How can an antibody grip a surface where glutamines and exposed backbone lie among tyrosines, aliphatic side chains and charges of both signs? It must cover the nonpolar patches while finding partners for the polar groups it takes away from water. Here that surface belongs to a winged helix-turn-helix domain-containing protein from Enterococcus hulanensis, and the binder is an antibody Fv. All structures and binding outcomes are computed predictions, not observations.

Target sequence: PVHPKKNLTISSLPLSASEERLLTILYQHQTVVTSREDLCREMWRKPKTHSTMSQLSTLVSKLKRKLEEVGLNGEIIETSWGQGYRLSEQAYEQLYMEEH

Starting design: VH: DVQLQESGPSLVKPSQTLSLTCSVTGDSISSGFKSWIRKFPGNRLEYMGYVLRSGKTGYNPSLKSRISITRDTSKNQYYLDLNSVTTEDTATYYCANGGLAYWGQGTLVTVSA VL: DIVLTQSPATLSVTPGNSVSLSCRASQSITTFLHWYQQKSHESPRLLIKAAYTRLSGIPSRFSGSGSGTDFTLSINSVETEDFGMYFCQQQIPPLTTFGGGTKLEIK

The two are predicted to dock like this:
Amino acid sequence: PVHPKKNLTISSLPLSASEERLLTILYQHQTVVTSREDLCREMWRKPKTHSTMSQLSTLVSKLKRKLEEVGLNGEIIETSWGQGYRLSEQAYEQLYMEEH
Amino acid sequence: DVQLQESGPSLVKPSQTLSLTCSVTGDSISSGFKSWIRKFPGNRLEYMGYVLRSGKTGYNPSLKSRISITRDTSKNQYYLDLNSVTTEDTATYYCANGGLAYWGQGTLVTVSA
Amino acid sequence: DIVLTQSPATLSVTPGNSVSLSCRASQSITTFLHWYQQKSHESPRLLIKAAYTRLSGIPSRFSGSGSGTDFTLSINSVETEDFGMYFCQQQIPPLTTFGGGTKLEIK
Repeated sequence: PVHPKKNLTISSLPLSASEERLLTILYQHQTVVTSREDLCREMWRKPKTHSTMSQLSTLVSKLKRKLEEVGLNGEIIETSWGQGYRLSEQAYEQLYMEEH
Repeated sequence: DVQLQESGPSLVKPSQTLSLTCSVTGDSISSGFKSWIRKFPGNRLEYMGYVLRSGKTGYNPSLKSRISITRDTSKNQYYLDLNSVTTEDTATYYCANGGLAYWGQGTLVTVSA
Repeated sequence: DIVLTQSPATLSVTPGNSVSLSCRASQSITTFLHWYQQKSHESPRLLIKAAYTRLSGIPSRFSGSGSGTDFTLSINSVETEDFGMYFCQQQIPPLTTFGGGTKLEIK
């Protein structure tokens, strides 16, 4: 099966501000696994707590769903259990950061 | 832990192709680009380019079509070919992985007649 | 291309004193600025990622700050093992670039 390959600009996606921020952070790490602690720090400048971990998990789930809705295929955000999250290479190749 | 090591010739003549190998040992959960970086005399660093596990590449435009980065995932190796070298390509060459968190020790390549 | 300008080029300091190293970007890179140390005959070592996140194993005397275009690496109470080159780096596509470096040397 053939699906048109589409590069999607992050800032043009129908994401909340928090979802866009998380996607931008994951994109900037260039598919490197980023720990939940580091993500909480980068997202909110806060330490890892039960509350920030829950917020992060929910946000990742929402982001993943919205990326699927706009047509990204395959595993989009990989969970490296015990280590954190990363953007898959496939998702990275379909996304584009806005240039100015 | 993850270790990277560059190998290849230390002396290359002008107009030849510089070819280097990066060997990665220790299984790594590190993701990210398989990168080549060089350091010129005078301590300037230049990012040369990367290859993904899929084989896709991205190159520094200043290196135009002279550069080729490839990989062999079965050997856990990736490679740099830089064509048509001049003395200005004399530098210490590094391979790096994991968002540039893991670097090889570097190999000095001198381009000289 | 995003140009990173580091200053000063050379910084002489007596061990025990504190220093700040500057990196300025030609356009906003938000907080995606990374700092590296390179000692003589060694490979670069990542110290700080994303402007302020210190990697595991990096002494707490190293800290990073800044966002947008102006970034600082601070070293409180410099120790003798800290002398060497310091580079900033950004990775906003399409091209990863490095600053020109600051040499930290003993006064």

Numbering is sequential along each chain. Each trial alters the running best, initially the starting design.

Trial 1. Does heavy-chain Ser31Asn/light-chain Ile92Thr cost anything in binding?

Result: No, predicted binding improves, and this becomes the running best. Heavy-chain residue 31 goes from grazing target Arg86 to grazing Val32. Light-chain Thr92 only brushes target Gln28 and Met97, whereas isoleucine packs against Gln28. Light-chain Pro93 gains target Met97, and light-chain Phe32 trades target Thr24 for His29. These small shifts do not clearly explain the gain.

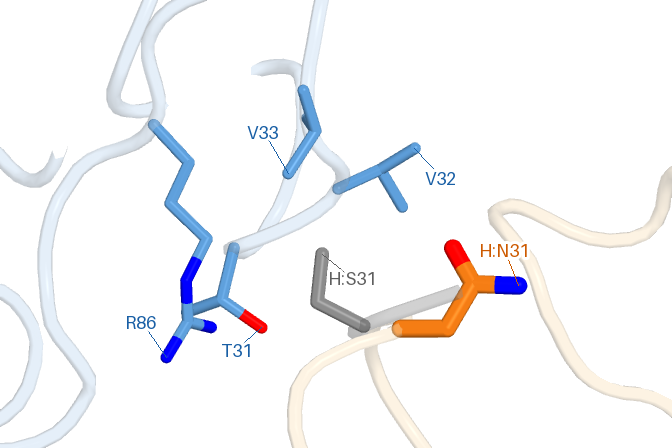
Heavy-chain Ser31Asn near target Val32 and Arg86, with the old side chain gray, the new orange and target residues blue. Throughout, dashed lines are the polar contacts of just the one model drawn; only those that persist from model to model count as bonds in the text.

Trial 2. Is heavy-chain Phe33Asn/Leu52Val affinity-enhancing, affinity-reducing or neutral?

Result: Strongly affinity-reducing in the prediction, with no reliable pose. In the running best, heavy-chain Phe33 lies against target Gln30 and Tyr92, and heavy-chain Leu52 against target Glu89 and Glu93. Both replacements are smaller and probably sacrifice packing.

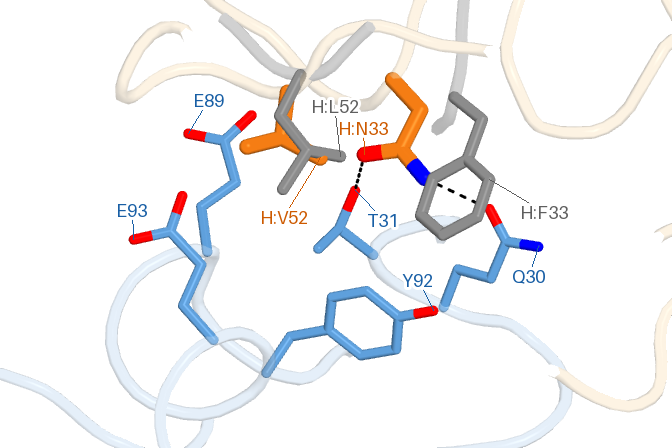
Heavy-chain Phe33Asn/Leu52Val with target Gln30, Glu89, Tyr92 and Glu93.

Trial 3. What does heavy-chain Gly58Asp/light-chain Gln91Val do to complex formation?

Result: It is predicted to be strongly disfavored, and the pose becomes uncertain. Heavy-chain Gly58 has no steady target contact, but light-chain Gln91 hydrogen-bonds to the backbone of target Gln28 and packs against Gln30. Valine's side chain cannot donate that bond, a plausible but unisolated cause.

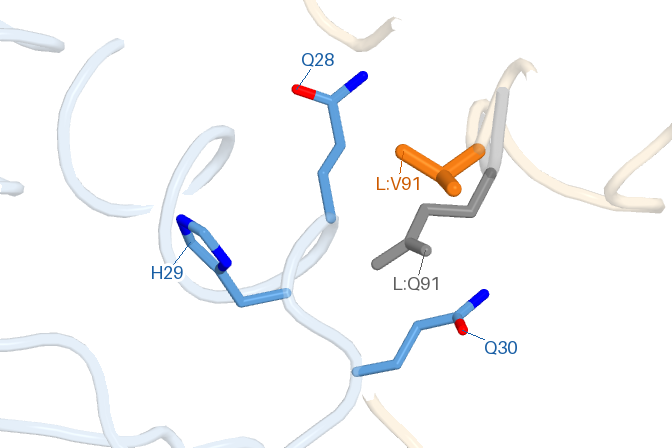
Light-chain Gln91Val overlaid on the earlier pose, beside target Gln28, His29 and Gln30.

Trial 4. With light-chain Tyr52Ser/Thr92Met, does the binder become less sticky?

Result: Yes, far less by prediction, with no dependable placement. Light-chain Tyr52 rests against target Arg45 and hydrogen-bonds to it, while light-chain Thr92 only skims target Gln28 and Met97. Serine keeps a hydroxyl but lacks the ring's surface and reach, perhaps the greater cost.

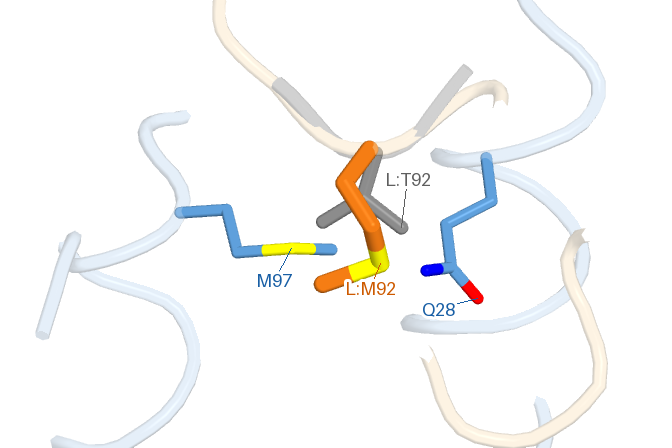
Light-chain Thr92Met overlaid on the earlier pose, beside target Gln28 and Met97.

Trial 5. How does heavy-chain Leu52Ala/light-chain Tyr52Asp affect affinity?

Result: Predicted affinity falls sharply, and no convincing complex emerges. The leucine packs against target Glu89 and Glu93, the tyrosine against target Arg45. Aspartate could in principle pair with arginine, but that possibility apparently does not compensate for shrinking both side chains.

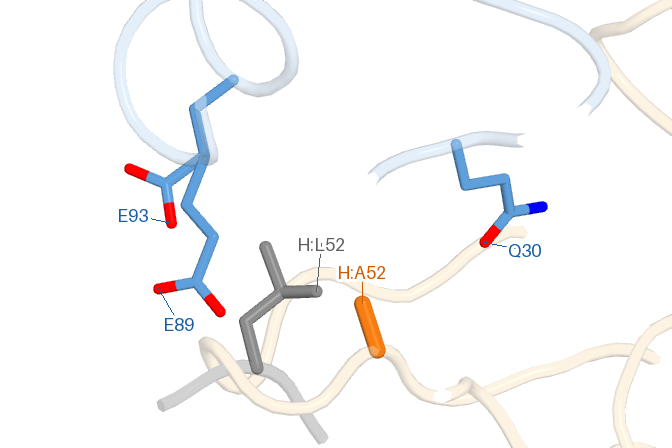
Heavy-chain Leu52Ala with target Gln30, Glu89 and Glu93.

Trial 6. Would heavy-chain Ser54Arg/light-chain Pro93Thr be a gain or a loss?

Result: A large predicted loss, leaving the pose unresolved. Heavy-chain Ser54 hydrogen-bonds to target Glu93 and, through its backbone, Glu89. Arginine complements their charge but may be too bulky. Replacing the proline may also disturb its packing against target Tyr27 and Met97.

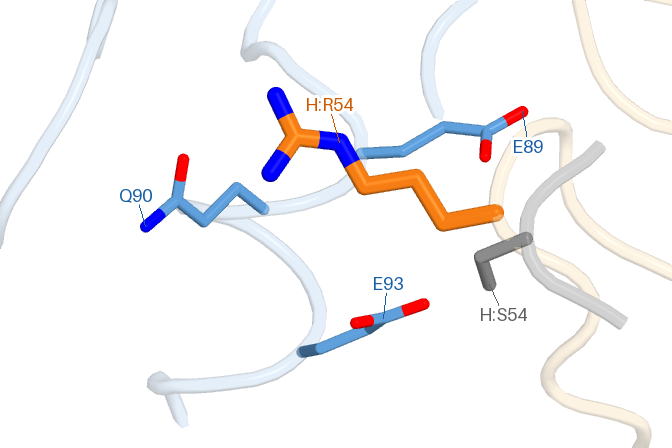
Heavy-chain Ser54Arg overlaid on the earlier pose, beside target Glu89, Gln90 and Glu93.

Trial 7. Does heavy-chain Ser30Asp/Leu52Ala/Lys56Ser cost any binding?

Result: Yes, much of the predicted binding is lost, along with a trustworthy pose. Beforehand, the serine's backbone bonds to target Arg86, and both leucine and lysine lean on target Glu93. Trimming those two while making the binder more negative probably suits this acidic patch poorly.

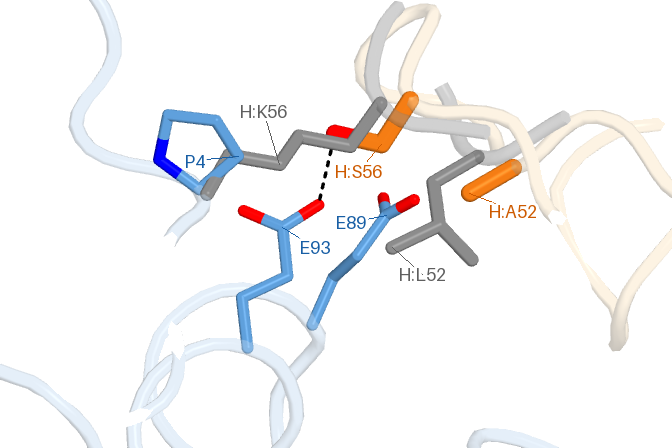
Heavy-chain Leu52Ala/Lys56Ser with target Pro4, Glu89 and Glu93.

Trial 8. Is light-chain Gln27Thr/Thr30Asp affinity-enhancing, affinity-reducing or neutral?

Result: Affinity-enhancing as modelled, so both changes join the running best. Light-chain Thr30 merely grazes target Gln28, whereas aspartate forms a salt bridge with target Arg21. Light-chain Phe32 also returns from target His29 to Thr24. Since light-chain residue 27 has no steady contact in either form, the new charge pair is the likelier explanation.

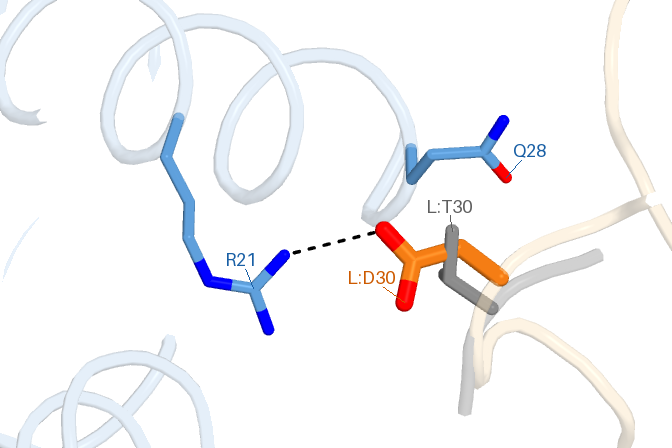
Light-chain Thr30Asp with target Arg21 and Gln28.

Trial 9. What does heavy-chain Gly99Asn/light-chain Gln91Asn do to complex formation?

Result: It is predicted to be about unaffected, and neither change is kept. Heavy-chain Asn99 packs against target Val32, which glycine hardly reaches. The shorter light-chain Asn91 still touches target Gln30 but loses the hydrogen bonds to Gln28 and Gln30. Elsewhere, heavy-chain backbone bonds form with target Thr31 and Val33, while that from heavy-chain Ser54 to target Glu89 disappears. Gains and losses seem to cancel.

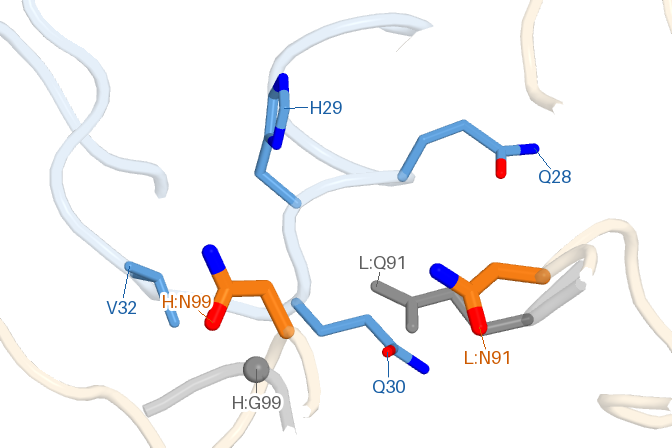
Heavy-chain Gly99Asn/light-chain Gln91Asn with target Gln28, Gln30 and Val32.

Trial 10. With light-chain Phe32Ser/Pro94Thr, does the binder become less sticky?

Result: Yes, it is predicted to be much less sticky and cannot be placed reliably. The proline has no steady contact, but the phenylalanine covers target Thr24, Ile25 and Gln28. Small, polar serine probably leaves that helical face uncovered.

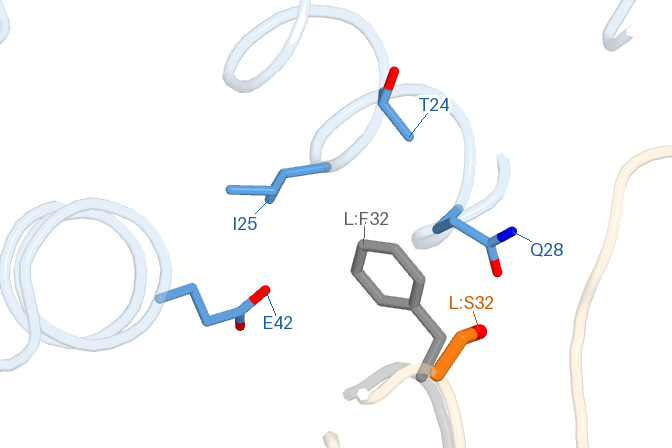
Light-chain Phe32Ser overlaid on the earlier pose, beside target Thr24, Ile25 and Gln28.

Trial 11. How does heavy-chain Gly32Ser/Ser54Asp affect affinity?

Result: Computed affinity decreases greatly, with no settled pose. The glycine brushes target Gln30, Thr31, Val32 and Arg86, so a side chain may crowd them. Aspartate, meanwhile, replaces the small hydroxyl bonded to target Glu93 with a group likely to repel it.

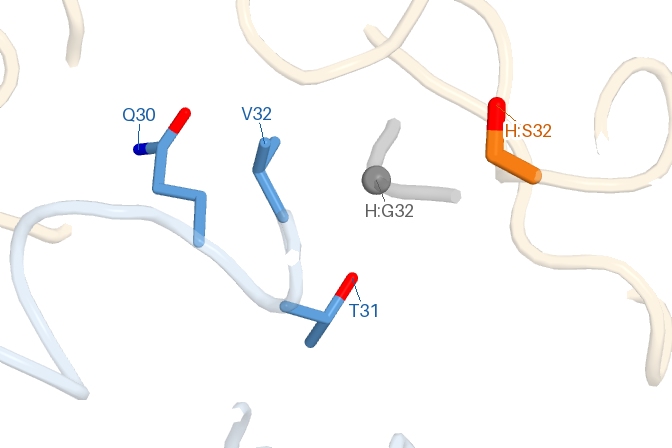
Heavy-chain Gly32Ser overlaid on the earlier pose, beside target Gln30, Thr31 and Val32.

Trial 12. Would heavy-chain Asn31Val/Ser54Glu with light-chain Asp30Gln be a gain or a loss?

Result: A large predicted loss, without a credible pose. Each change is suspect: valine cannot keep asparagine's hydrogen bond to the backbone of target Val33, glutamate cannot donate serine's bond to target Glu93, and neutral glutamine cannot form a salt bridge with target Arg21.

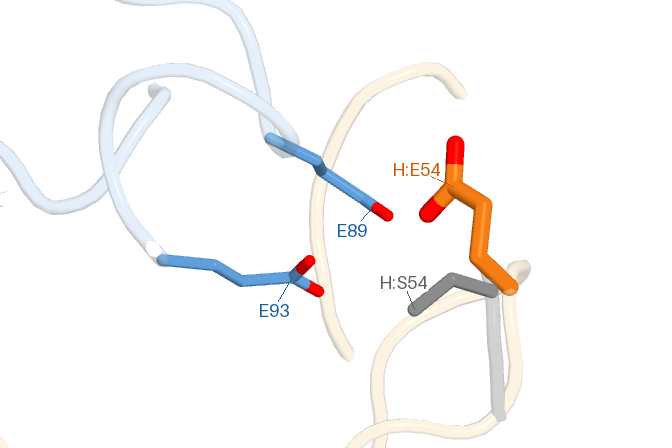
Heavy-chain Ser54Glu overlaid on the earlier pose, beside target Glu89 and Glu93.

Trial 13. Does light-chain Phe32Gln/Thr53Met cost anything in binding?

Result: Yes, predicted binding drops steeply and the geometry is uncertain. The threonine only grazes target Asp38, so suspicion falls on the lost ring. Flexible, polar glutamine is probably a poor substitute against target Thr24, Ile25 and Gln28.

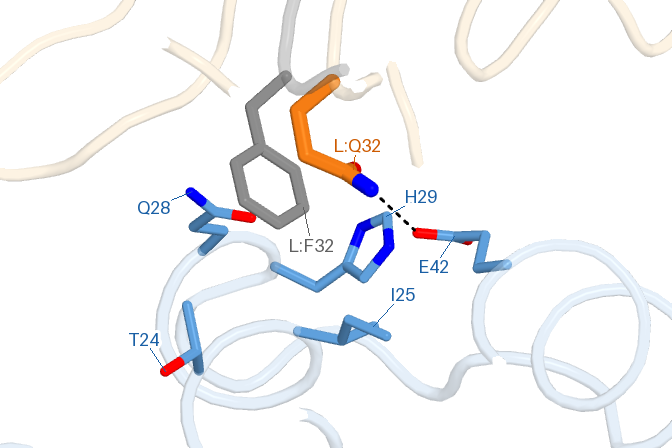
Light-chain Phe32Gln with target Thr24, Ile25, Gln28 and His29.

Trial 14. Is heavy-chain Leu52Phe/Ser54Phe affinity-enhancing, affinity-reducing or neutral?

Result: Strongly affinity-reducing as computed, with no clear binding mode. Bulky rings replace the leucine's packing and serine's hydroxyl beside target Glu89 and Glu93. Taken with earlier trials, this suggests a loop that needs a close fit, although neither position is changed alone.

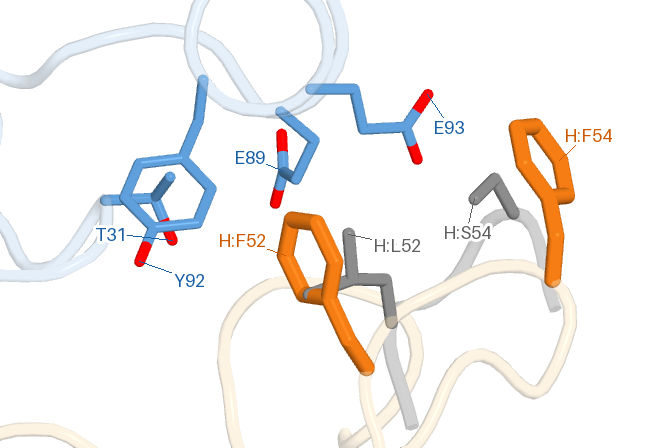
Heavy-chain Leu52Phe/Ser54Phe with target Glu89, Tyr92 and Glu93.

Trial 15. What does light-chain Gln91Asn/Thr92Leu/Pro94Lys do to complex formation?

Result: It is predicted to be favored, and all three changes enter the running best. Where proline has no steady contact, light-chain Lys94 packs against target Tyr27, Tyr92 and Tyr96 and hydrogen-bonds to the backbone of target Tyr92, Glu93 and Leu95. Lysine plausibly suits this spot because its hydrocarbon stem can lie against rings while its ammonium tip meets carbonyls at a helix end.

Light-chain Leu92 exchanges threonine's hydrogen bond to target Gln28 for packing against Gln28 and Met97. Light-chain Asn91 retains the bond to the backbone of target Gln28 but loses the one to Gln30. Heavy-chain backbone bonds to target Thr31 and Val33 also appear. The lysine may contribute most, but no variant isolates it.

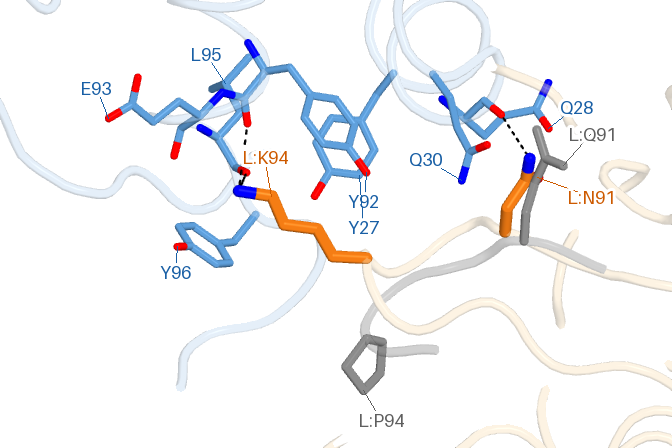
Light-chain Gln91Asn/Pro94Lys with target Tyr27, Gln28, Gln30, Tyr92, Glu93, Leu95 and Tyr96.

Trial 16. With heavy-chain Gly99Ala/light-chain Phe32Trp, does the binder become less sticky?

Result: Yes, far less in the prediction. Alanine keeps the backbone bond to target Gln30, and tryptophan still covers target Thr24, Ile25 and Gln28. However, despite some new contacts elsewhere, the salt bridge to target Arg21 disappears, as does packing of heavy-chain Tyr50 against target Tyr92 and light-chain Asn91 against target Gln30. The added bulk may displace neighboring residues.

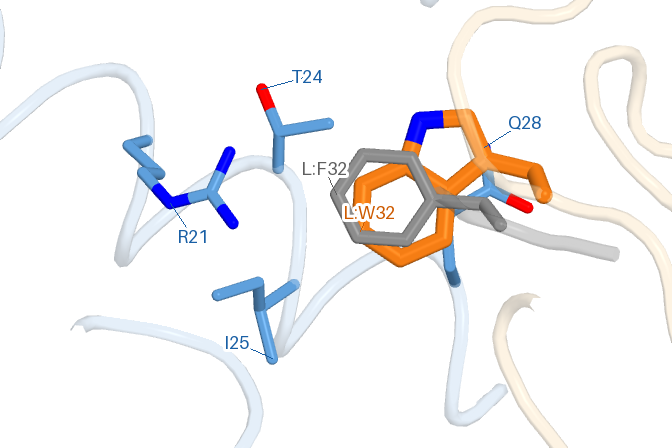
Light-chain Phe32Trp with target Arg21, Thr24, Ile25 and Gln28.

The overall best comes from trial 15 and is predicted to bind far better than the start. It carries heavy-chain Ser31Asn and light-chain Gln27Thr/Thr30Asp/Gln91Asn/Ile92Leu/Pro94Lys.

Final design: VH: DVQLQESGPSLVKPSQTLSLTCSVTGDSISNGFKSWIRKFPGNRLEYMGYVLRSGKTGYNPSLKSRISITRDTSKNQYYLDLNSVTTEDTATYYCANGGLAYWGQGTLVTVSA VL: DIVLTQSPATLSVTPGNSVSLSCRASTSIDTFLHWYQQKSHESPRLLIKAAYTRLSGIPSRFSGSGSGTDFTLSINSVETEDFGMYFCQQNLPKLTTFGGGTKLEIK

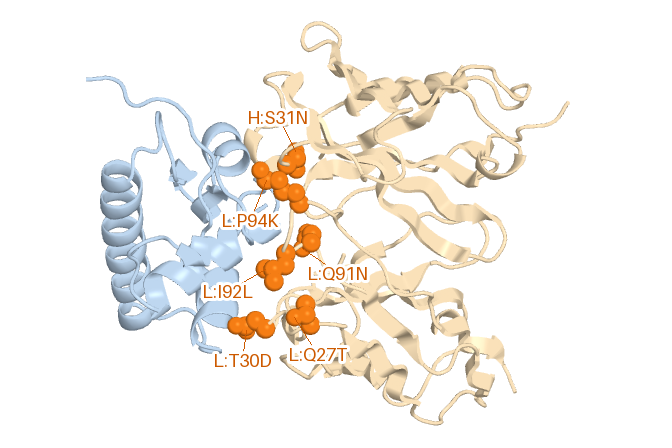
The final complex, target pale blue and binder pale orange, with side chains that differ from the start as orange spheres.

On the light chain, the predictions favor an acid at 30 facing target Arg21, phenylalanine at 32 against the helix, tyrosine at 52 beside target Arg45, an amide at 91, leucine at 92, and lysine at 94 among the target's tyrosines. On the heavy chain, they favor phenylalanine at 33, with Leu52, a small Ser54, and basic Arg53 and Lys56 in the loop facing target Glu89 and Glu93. Because changes always come in groups, these preferences are inferences. They argue against stripping aromatic packing, adding acids near the target's glutamates, and enlarging residues that already fit closely.